Designing a nanobody against a DUF1486 family protein

A glutamate at the end of a helix, just ahead of a proline-containing loop, is the landmark of this site on the DUF1486 family protein from Haloquadratum walsbyi. The binder is a nanobody of 118 residues. Every structure and every effect on binding below is a computed estimate, presumably reasonable but never measured.

Target sequence: MTLSSRQIEATRAYYQSIDQDNYTKLTSLLTPEFTHQRSDQTLAGREQFVQFMRDERPVTDTTHVVESIYTDNNEVAVRGRLVQDGELLFEFVDIFSFDEDSMSGLQTYTQ

Starting nanobody: QVQLVESGGGLVQAGGSLRLSCAASGSTFSIYAMGWYRQAPGKERELVAAISPSGIYTYYADSVKGRFTISRDNAKNTVYLQMNSLKPEDTAVYYCAAWRPGGAYYYWGQGTQVTVSS

Backbone model:
């Protein structure tokens, strides 16, 4: 597989791990210095991010529906929707930065 | 185990306001995310608003953004929904719910009726 194909596979595994509450798998996808940036917060560090996803999400029991994936030079952009029980919660764009096969950063935009 | 009791529902004219309260008893309240669902006659139950255990992070359905505000007071084991600029389409039974992020199950209150007259 090409590096780009492995990065796309890792991106799909990221959403699957969250949707399946598999935080061991989620941890394995991220560099130790992973940083998640949103308009209203920054979570710096893999362990802090995984703890947030495990313990502090306001909404759970959801599915990330990936609509489009775009790649360029160690970045993967995803356009998608978060759904609960067939209901749209919000639309998003996620931009992942990679260090080879591991995610080093994520910028999330929601509407 | 967590037990939830809603209050504050009632009849209000369009454009008016109501504040719903949900008192929790039992287990440690501060480890639960909390939220409000609503169900109108003939419709499926929908998530209206949710708040993280710390109270820092929130979610709102698009239909209520800018009009409704969820908050919590962990010292009082209570979650609130301030509903402003109410519309007839907000008419529903409102249910308080509690869950652990990543957890397997939800605790539900009995529901409180909100009726918005035109």
């Amino acid at each position: 597989m090409t590096l780009s194909s492995r990065q796309i596979e890792a991106t799909r595994a990221y959403y699957q791990s969250i949707d399946q509450d598999n935080y061991t798998k989620l941890t394995s996808l991220l560099t130790p210095e992973f940083t998640h940036q949103r308009s209203d917060q920054t979570l710096a560090g893999r362990e802090q991010f995984v703890q947030f996803m495990r313990d502090e999400r306001p909404v759970t029991d959801t599915t990330h529906v990936v609509e489009s994936i775009y790649t360029d030079n160690n970045e993967v952009a995803v356009r998608g929707r978060l759904v609960q029980d067939g209901e749209l919660l919000f639309e998003f764009v996620d931009i992942f930065s990679f260090d080879e096969d591991s995610m080093s950063g994520l910028q999330t935009y929601t509407q | 185990q967590v037990q939830l009791v809603e209050s504050g529902g009632g009849l209000v004219q369009a454009g008016g306001s109501l504040r719903l309260s949900c008192a929790a008893s039992g287990s440690t309240f501060s480890i639960y995310a909390m939220g409000w669902y609503r169900q109108a006659p003939g419709k499926e139950r929908e998530l209206v608003a949710a708040i993280s255990p710390s109270g820092i992070y929130t979610y709102y359905a698009d239909s209520v953004k800018g009009r409704f505000t969820i908050s919590r007071d962990n010292a009082k084991n209570t979650v609130y929904l301030q509903m402003n600029s109410l519309k007839p389409e907000d008419t529903a039974v409102y249910y308080c719910a509690a869950w652990r992020p990543g957890g397997a199950y939800y605790y539900w209150g009995q529901g409180t009726q909100v009726t918005v007259s035109s």

Numbering runs sequentially along each chain and follows no antibody scheme. At the start, the nanobody's CDR2 residues S52, P53 and S54 surround that glutamate, target E56, while its A50, S52 and Y57 rest against the loop proline, target P58. Each design modifies the running best, initially the starting nanobody, and all substitutions are in the binder.

The substitution set A33Y/Y59L/G102F is predicted to underperform the running best by a wide margin. Binder Y59, in CDR2, originally lies against target V59, L89 and F90 and hydrogen-bonds to the L89 backbone, which a leucine side chain cannot do. Binder A33 in CDR1 and G102 in CDR3 only graze the target, so aromatic rings may not fit there. The variant has no reliable placement, and no single substitution can be blamed.

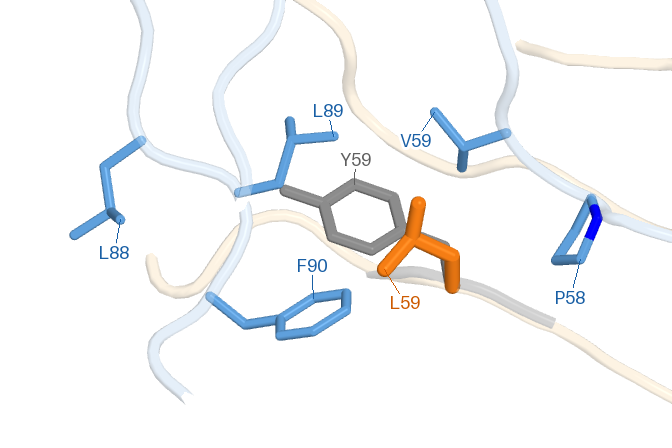
Y59L is laid onto the earlier pose near target V59, L89 and F90, with the old side chain gray, the new one orange and target residues blue. These views use one predicted model apiece and draw its polar contacts as dashes; the text goes by what most predictions agree on, which may be fewer bonds.

W99V, compared with the running best, is predicted to enhance affinity. This CDR3 tryptophan only brushes target P58 and T60, and valine keeps a faint contact with T60. Meanwhile binder A33 settles against target P58, suggesting that shedding bulk lets the neighboring surface sit closer. W99V is carried forward.

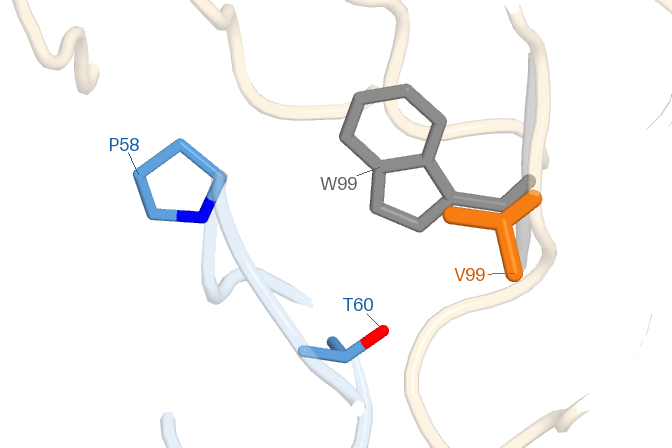
W99V is shown with target P58 and T60.

Y105K is expected to leave the nanobody an about equally good binder. Neither residue at this CDR3 position touches the target consistently. Binder Y57 loses its hydrogen bond to target Q41, and binder Y59 its contact with target F90, at no evident cost. The running best is unchanged.

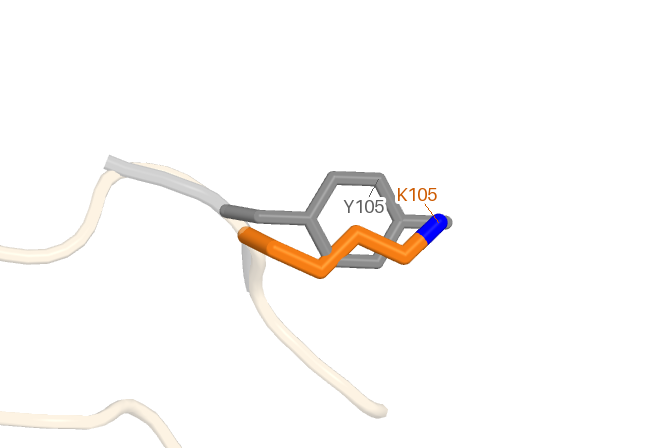
Y105K is shown with no target residue near enough to draw.

P53A is predicted to fall far short of the running best. The proline presses against target E56, which alanine hardly reaches. Binder S54 also loses its backbone hydrogen bond to E56, and binder Y59 its contact with target F90. Proline's ring restricts the backbone, so it plausibly both supplies contact and shapes CDR2 around the glutamate.

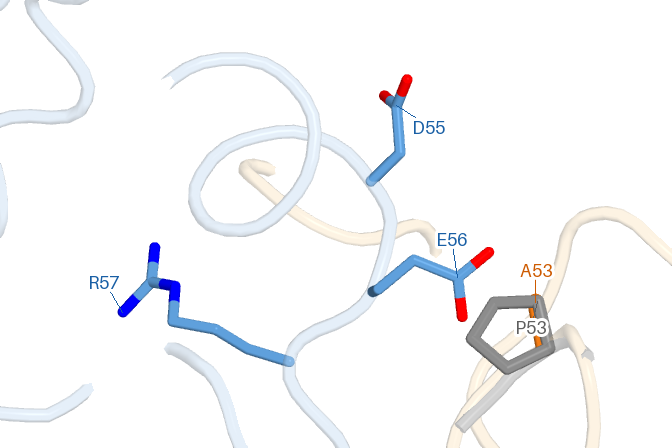
P53A is shown with target D55, E56 and R57.

A50R/Y57F is predicted to reduce affinity sharply. Both original CDR2 residues lie against target P58, and the tyrosine also meets target Q41, F52 and E56. Arginine may be too long for the alanine's space, and phenylalanine lacks the hydroxyl to bond with Q41. No dependable complex emerges, and the two effects cannot be separated.

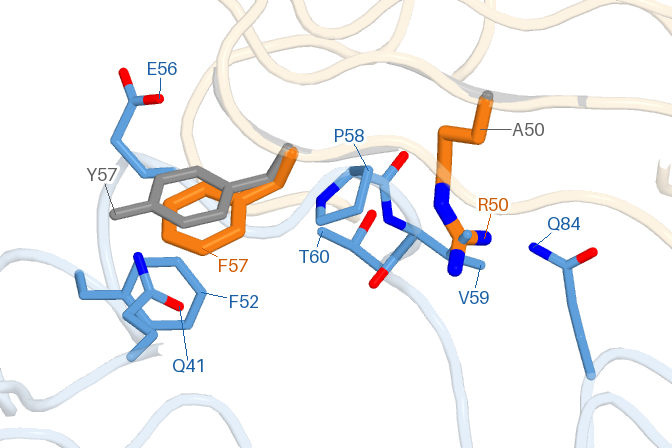
A50R/Y57F is laid onto the earlier pose near target Q41, F52, E56 and P58.

Y59L/G102S leaves the nanobody a weaker binder in the prediction. Leucine finds hydrophobic contact with target P58, V59 and F90 but gives up the tyrosine's hydrogen bond to the target L89 backbone, while the new serine just grazes target D21. Binder E44, L47 and D62 gain contacts, whereas binder S52 lets go of target P58 and binder Y57 loses its bond to target Q41. The missing tyrosine may let the interface shift, though the serine could contribute too.

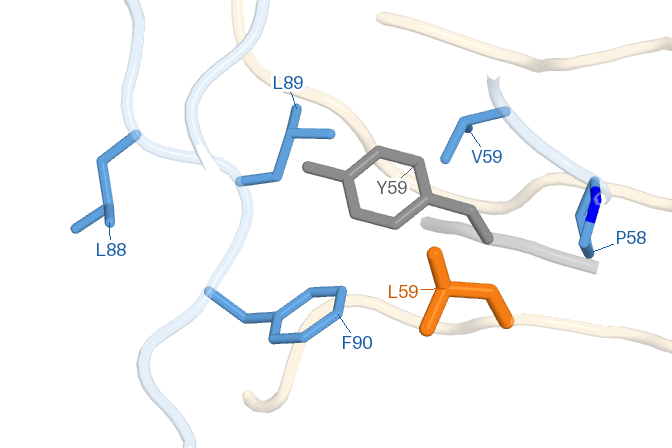
Y59L is shown with target P58, V59, L89 and F90.

P53E stands far below the running best in predicted binding. The proline's contact with target E56 gives way to a complex that cannot be placed with confidence. A carboxylate beside target D55 and E56 should be repelled, but neutral alanine also fares badly, so losing proline is probably part of the cost.

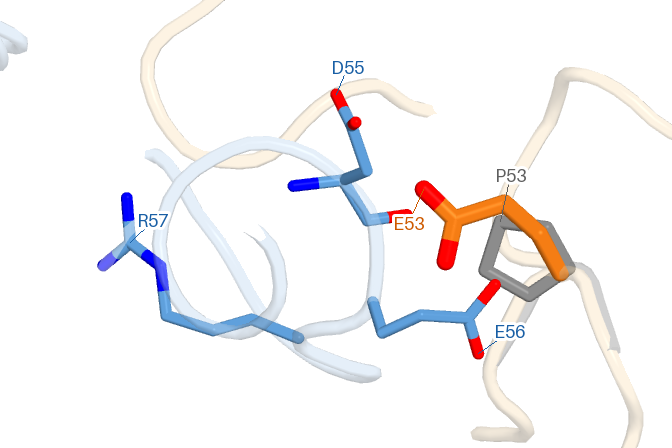
P53E is laid onto the earlier pose beside target D55, E56 and R57.

P101L/Y106F is predicted to lower affinity greatly. In CDR3, P101 touches target D55, and leucine extends that contact to target E56, R57 and T60. Phenylalanine stays against target D61 but drops the tyrosine's hydrogen bonds to target Q84 and the T60 backbone. Binder A33 also leaves target P58, and binder Y57 no longer bonds to target Q41. Either substitution may be responsible, but a side chain that touches more residues evidently guarantees nothing.

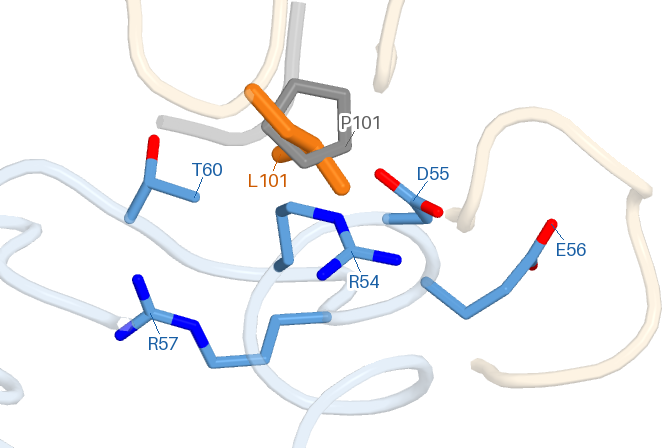
P101L is shown with target D55, E56, R57 and T60.

P53L is expected to make a much weaker binder. Although larger than proline, leucine only skims target D55 and E56, where proline fits closely against E56. Hydrophobicity alone apparently cannot replace the ring's shape.

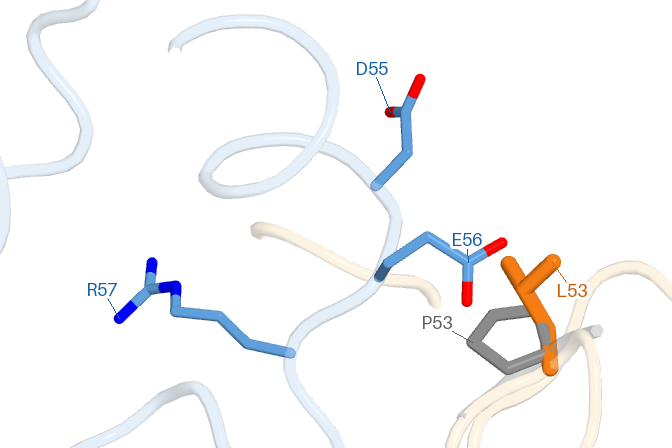
P53L is shown with target D55, E56 and R57.

The pair A33W/G102K is predicted to underperform the running best badly. Binder A33 already sits against target P58, and binder G102 lies close to target D21, Y23, R54 and T60. The variant finds no convincing position. Crowding is a reasonable guess, since both designs that enlarge these two residues together fare poorly, but neither position is tested alone.

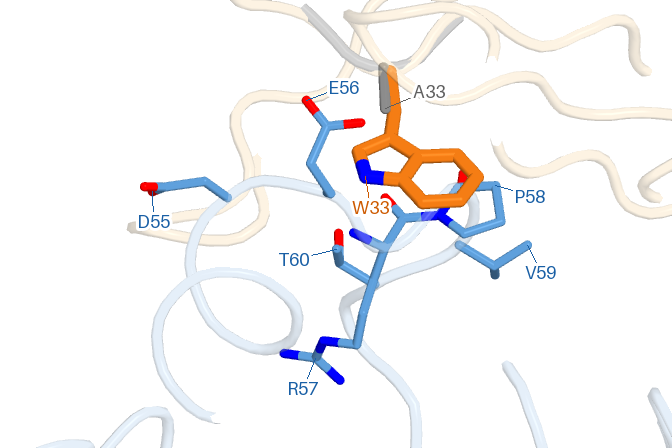
A33W is laid onto the earlier pose beside target residues D55 through T60.

S54H is predicted to cut affinity steeply. Serine holds target E56 through both backbone and side-chain hydrogen bonds. Histidine still bonds to E56 and leans on it, but the backbone bond disappears. Binder K65 gains a bond to the target Q111 backbone, while binder Y57 loses its bond to target Q41. The small serine seems better suited to gripping the glutamate in both ways.

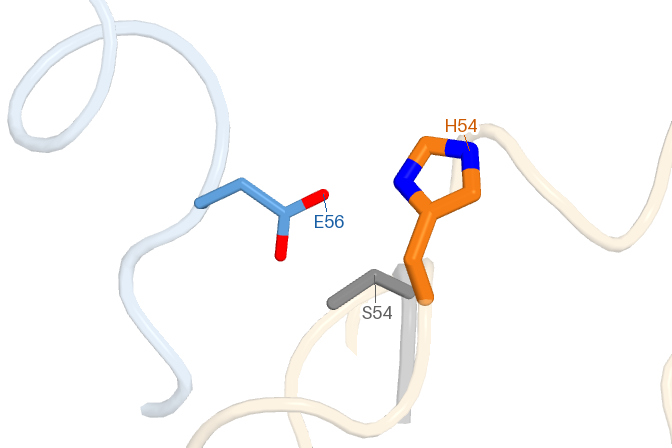
S54H is shown with target E56.

P53I/R100G leaves the nanobody a far weaker binder by prediction. The proline that rests on target E56 is removed along with a CDR3 arginine that scarcely reaches target T60, and no trustworthy complex results. The other proline replacements suggest that P53I could account for this, while the effect of R100G remains unknown.

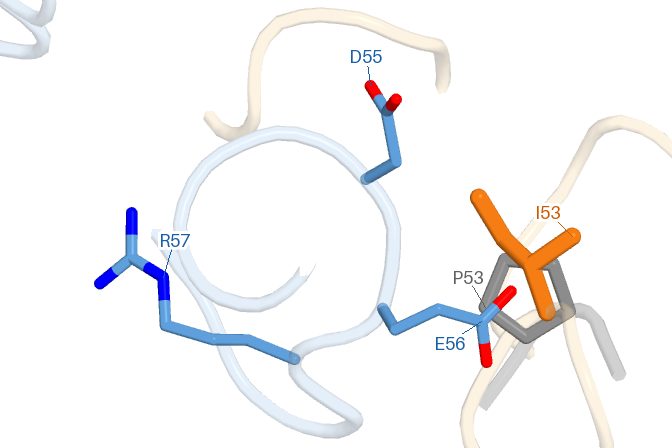
P53I is laid onto the earlier pose beside target D55, E56 and R57.

S54A/Y59S is predicted to trail the running best by a long way. Alanine has no hydroxyl to offer target E56, and serine is probably too short to replace tyrosine against target V59, L89 and F90. The variant's placement is uncertain, so damage at either patch is an inference.

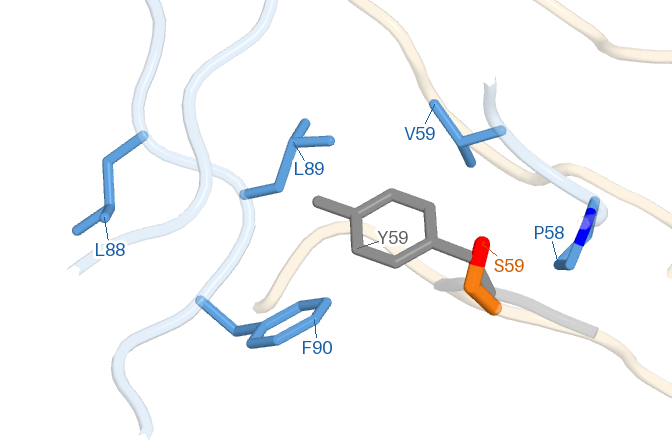
Y59S is laid onto the earlier pose near target V59, L89 and F90.

S54K is predicted to reduce affinity. Lysine keeps the backbone hydrogen bond to target E56 and lies against it, but loses serine's side-chain bond. A positive charge near a glutamate looks attractive, yet hydrogen-bond geometry seems to matter more here. The retained backbone bond may explain why the setback is milder than with histidine.

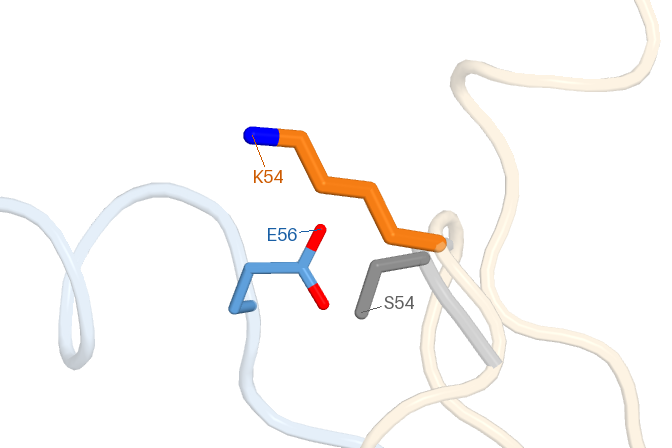
S54K is shown with target E56.

Y57G/V99S is expected to make the nanobody a stronger binder. Glycine surrenders the tyrosine's contacts with target Q41, F52 and E56 and only grazes target P58. Serine, however, hydrogen-bonds to target T60, which valine merely brushes, and binder P101 now rests on T60 too. A small hydroxyl suits a threonine partner and may outweigh the lost ring, though neither substitution is isolated. Both are carried forward.

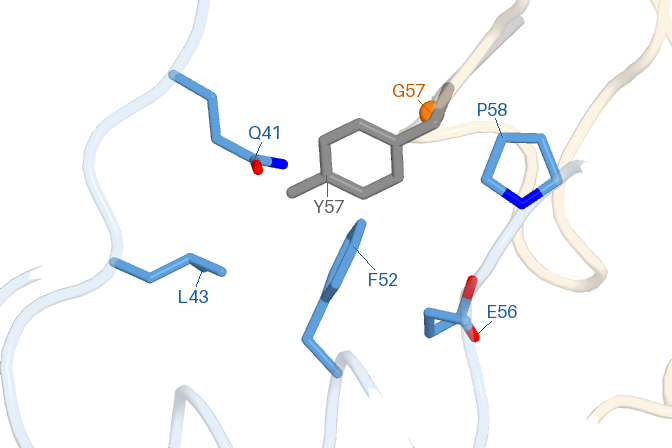
Y57G is shown with target Q41, L43, F52, E56 and P58.

The set G57Y/Y105K/Y106F is predicted to outperform the running best. The restored tyrosine again covers target Q41, F52, E56 and P58, now without the Q41 hydrogen bond. Binder Y106 has no consistent contact in the running best, whereas F106 lies against target D61. Binder K105, like the tyrosine it replaces, makes no lasting contact. Framework residues Y37, E44 and L47 gain packing against target Q84, E87 and L89 respectively, while binder Y59 loses its packing on L89. The returning ring is a plausible source of the gain, but the credit cannot be divided. All three substitutions are kept.

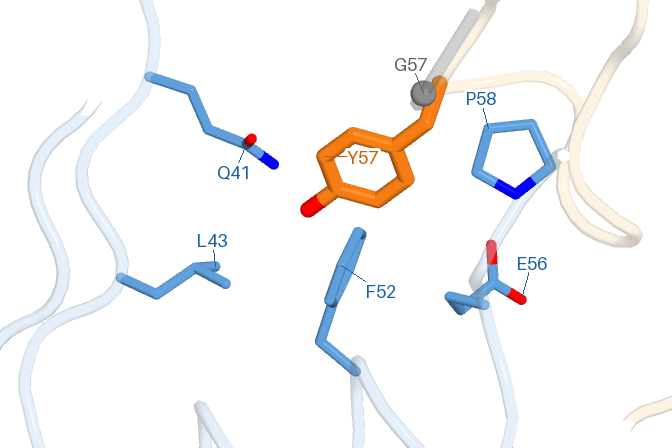
G57Y is shown with target Q41, L43, F52, E56 and P58.

This design is the overall best. It differs from the start by W99S/Y105K/Y106F, is predicted to bind far better, and has a confidently modelled interface.

Final nanobody: QVQLVESGGGLVQAGGSLRLSCAASGSTFSIYAMGWYRQAPGKERELVAAISPSGIYTYYADSVKGRFTISRDNAKNTVYLQMNSLKPEDTAVYYCAASRPGGAKFYWGQGTQVTVSS

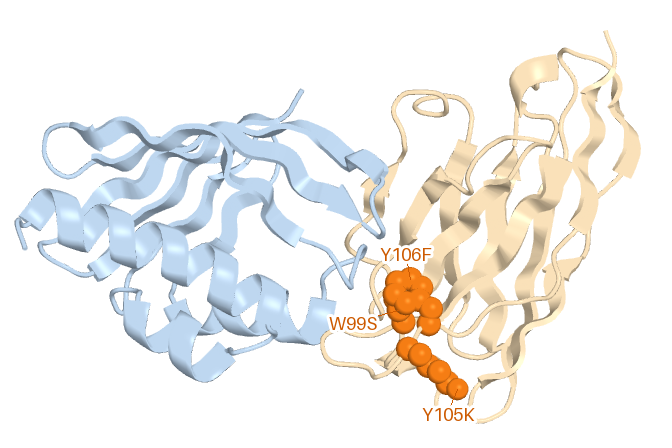
The final complex is shown with the target pale blue, the binder pale orange and the side chains of W99S/Y105K/Y106F as orange spheres.

The predictions favor a binder that cups target E56 with S52, P53 and S54, a rigid proline between small hydrogen-bonding side chains. Around target P58 they favor small binder residues at 33 and 50, with Y57 alongside, although one improved design does without that ring. Binder Y59 suits the patch of target V59 and F90 because it combines hydrophobic contact with a bond to the target L89 backbone. In CDR3, the favored arrangement has a small residue at 99, with serine able to bond to target T60, together with P101 against target R54 and T60, G102 making a backbone bond to target D21, and F106 against target D61. Binder position 105 accepts tyrosine or lysine.

The predictions argue most clearly against replacing binder P53, enlarging S54 or keeping a bulky tryptophan at 99. On the weaker evidence of combined substitutions, they also discourage removing binder Y59 or adding bulk at binder positions 33, 50, 101 and 102.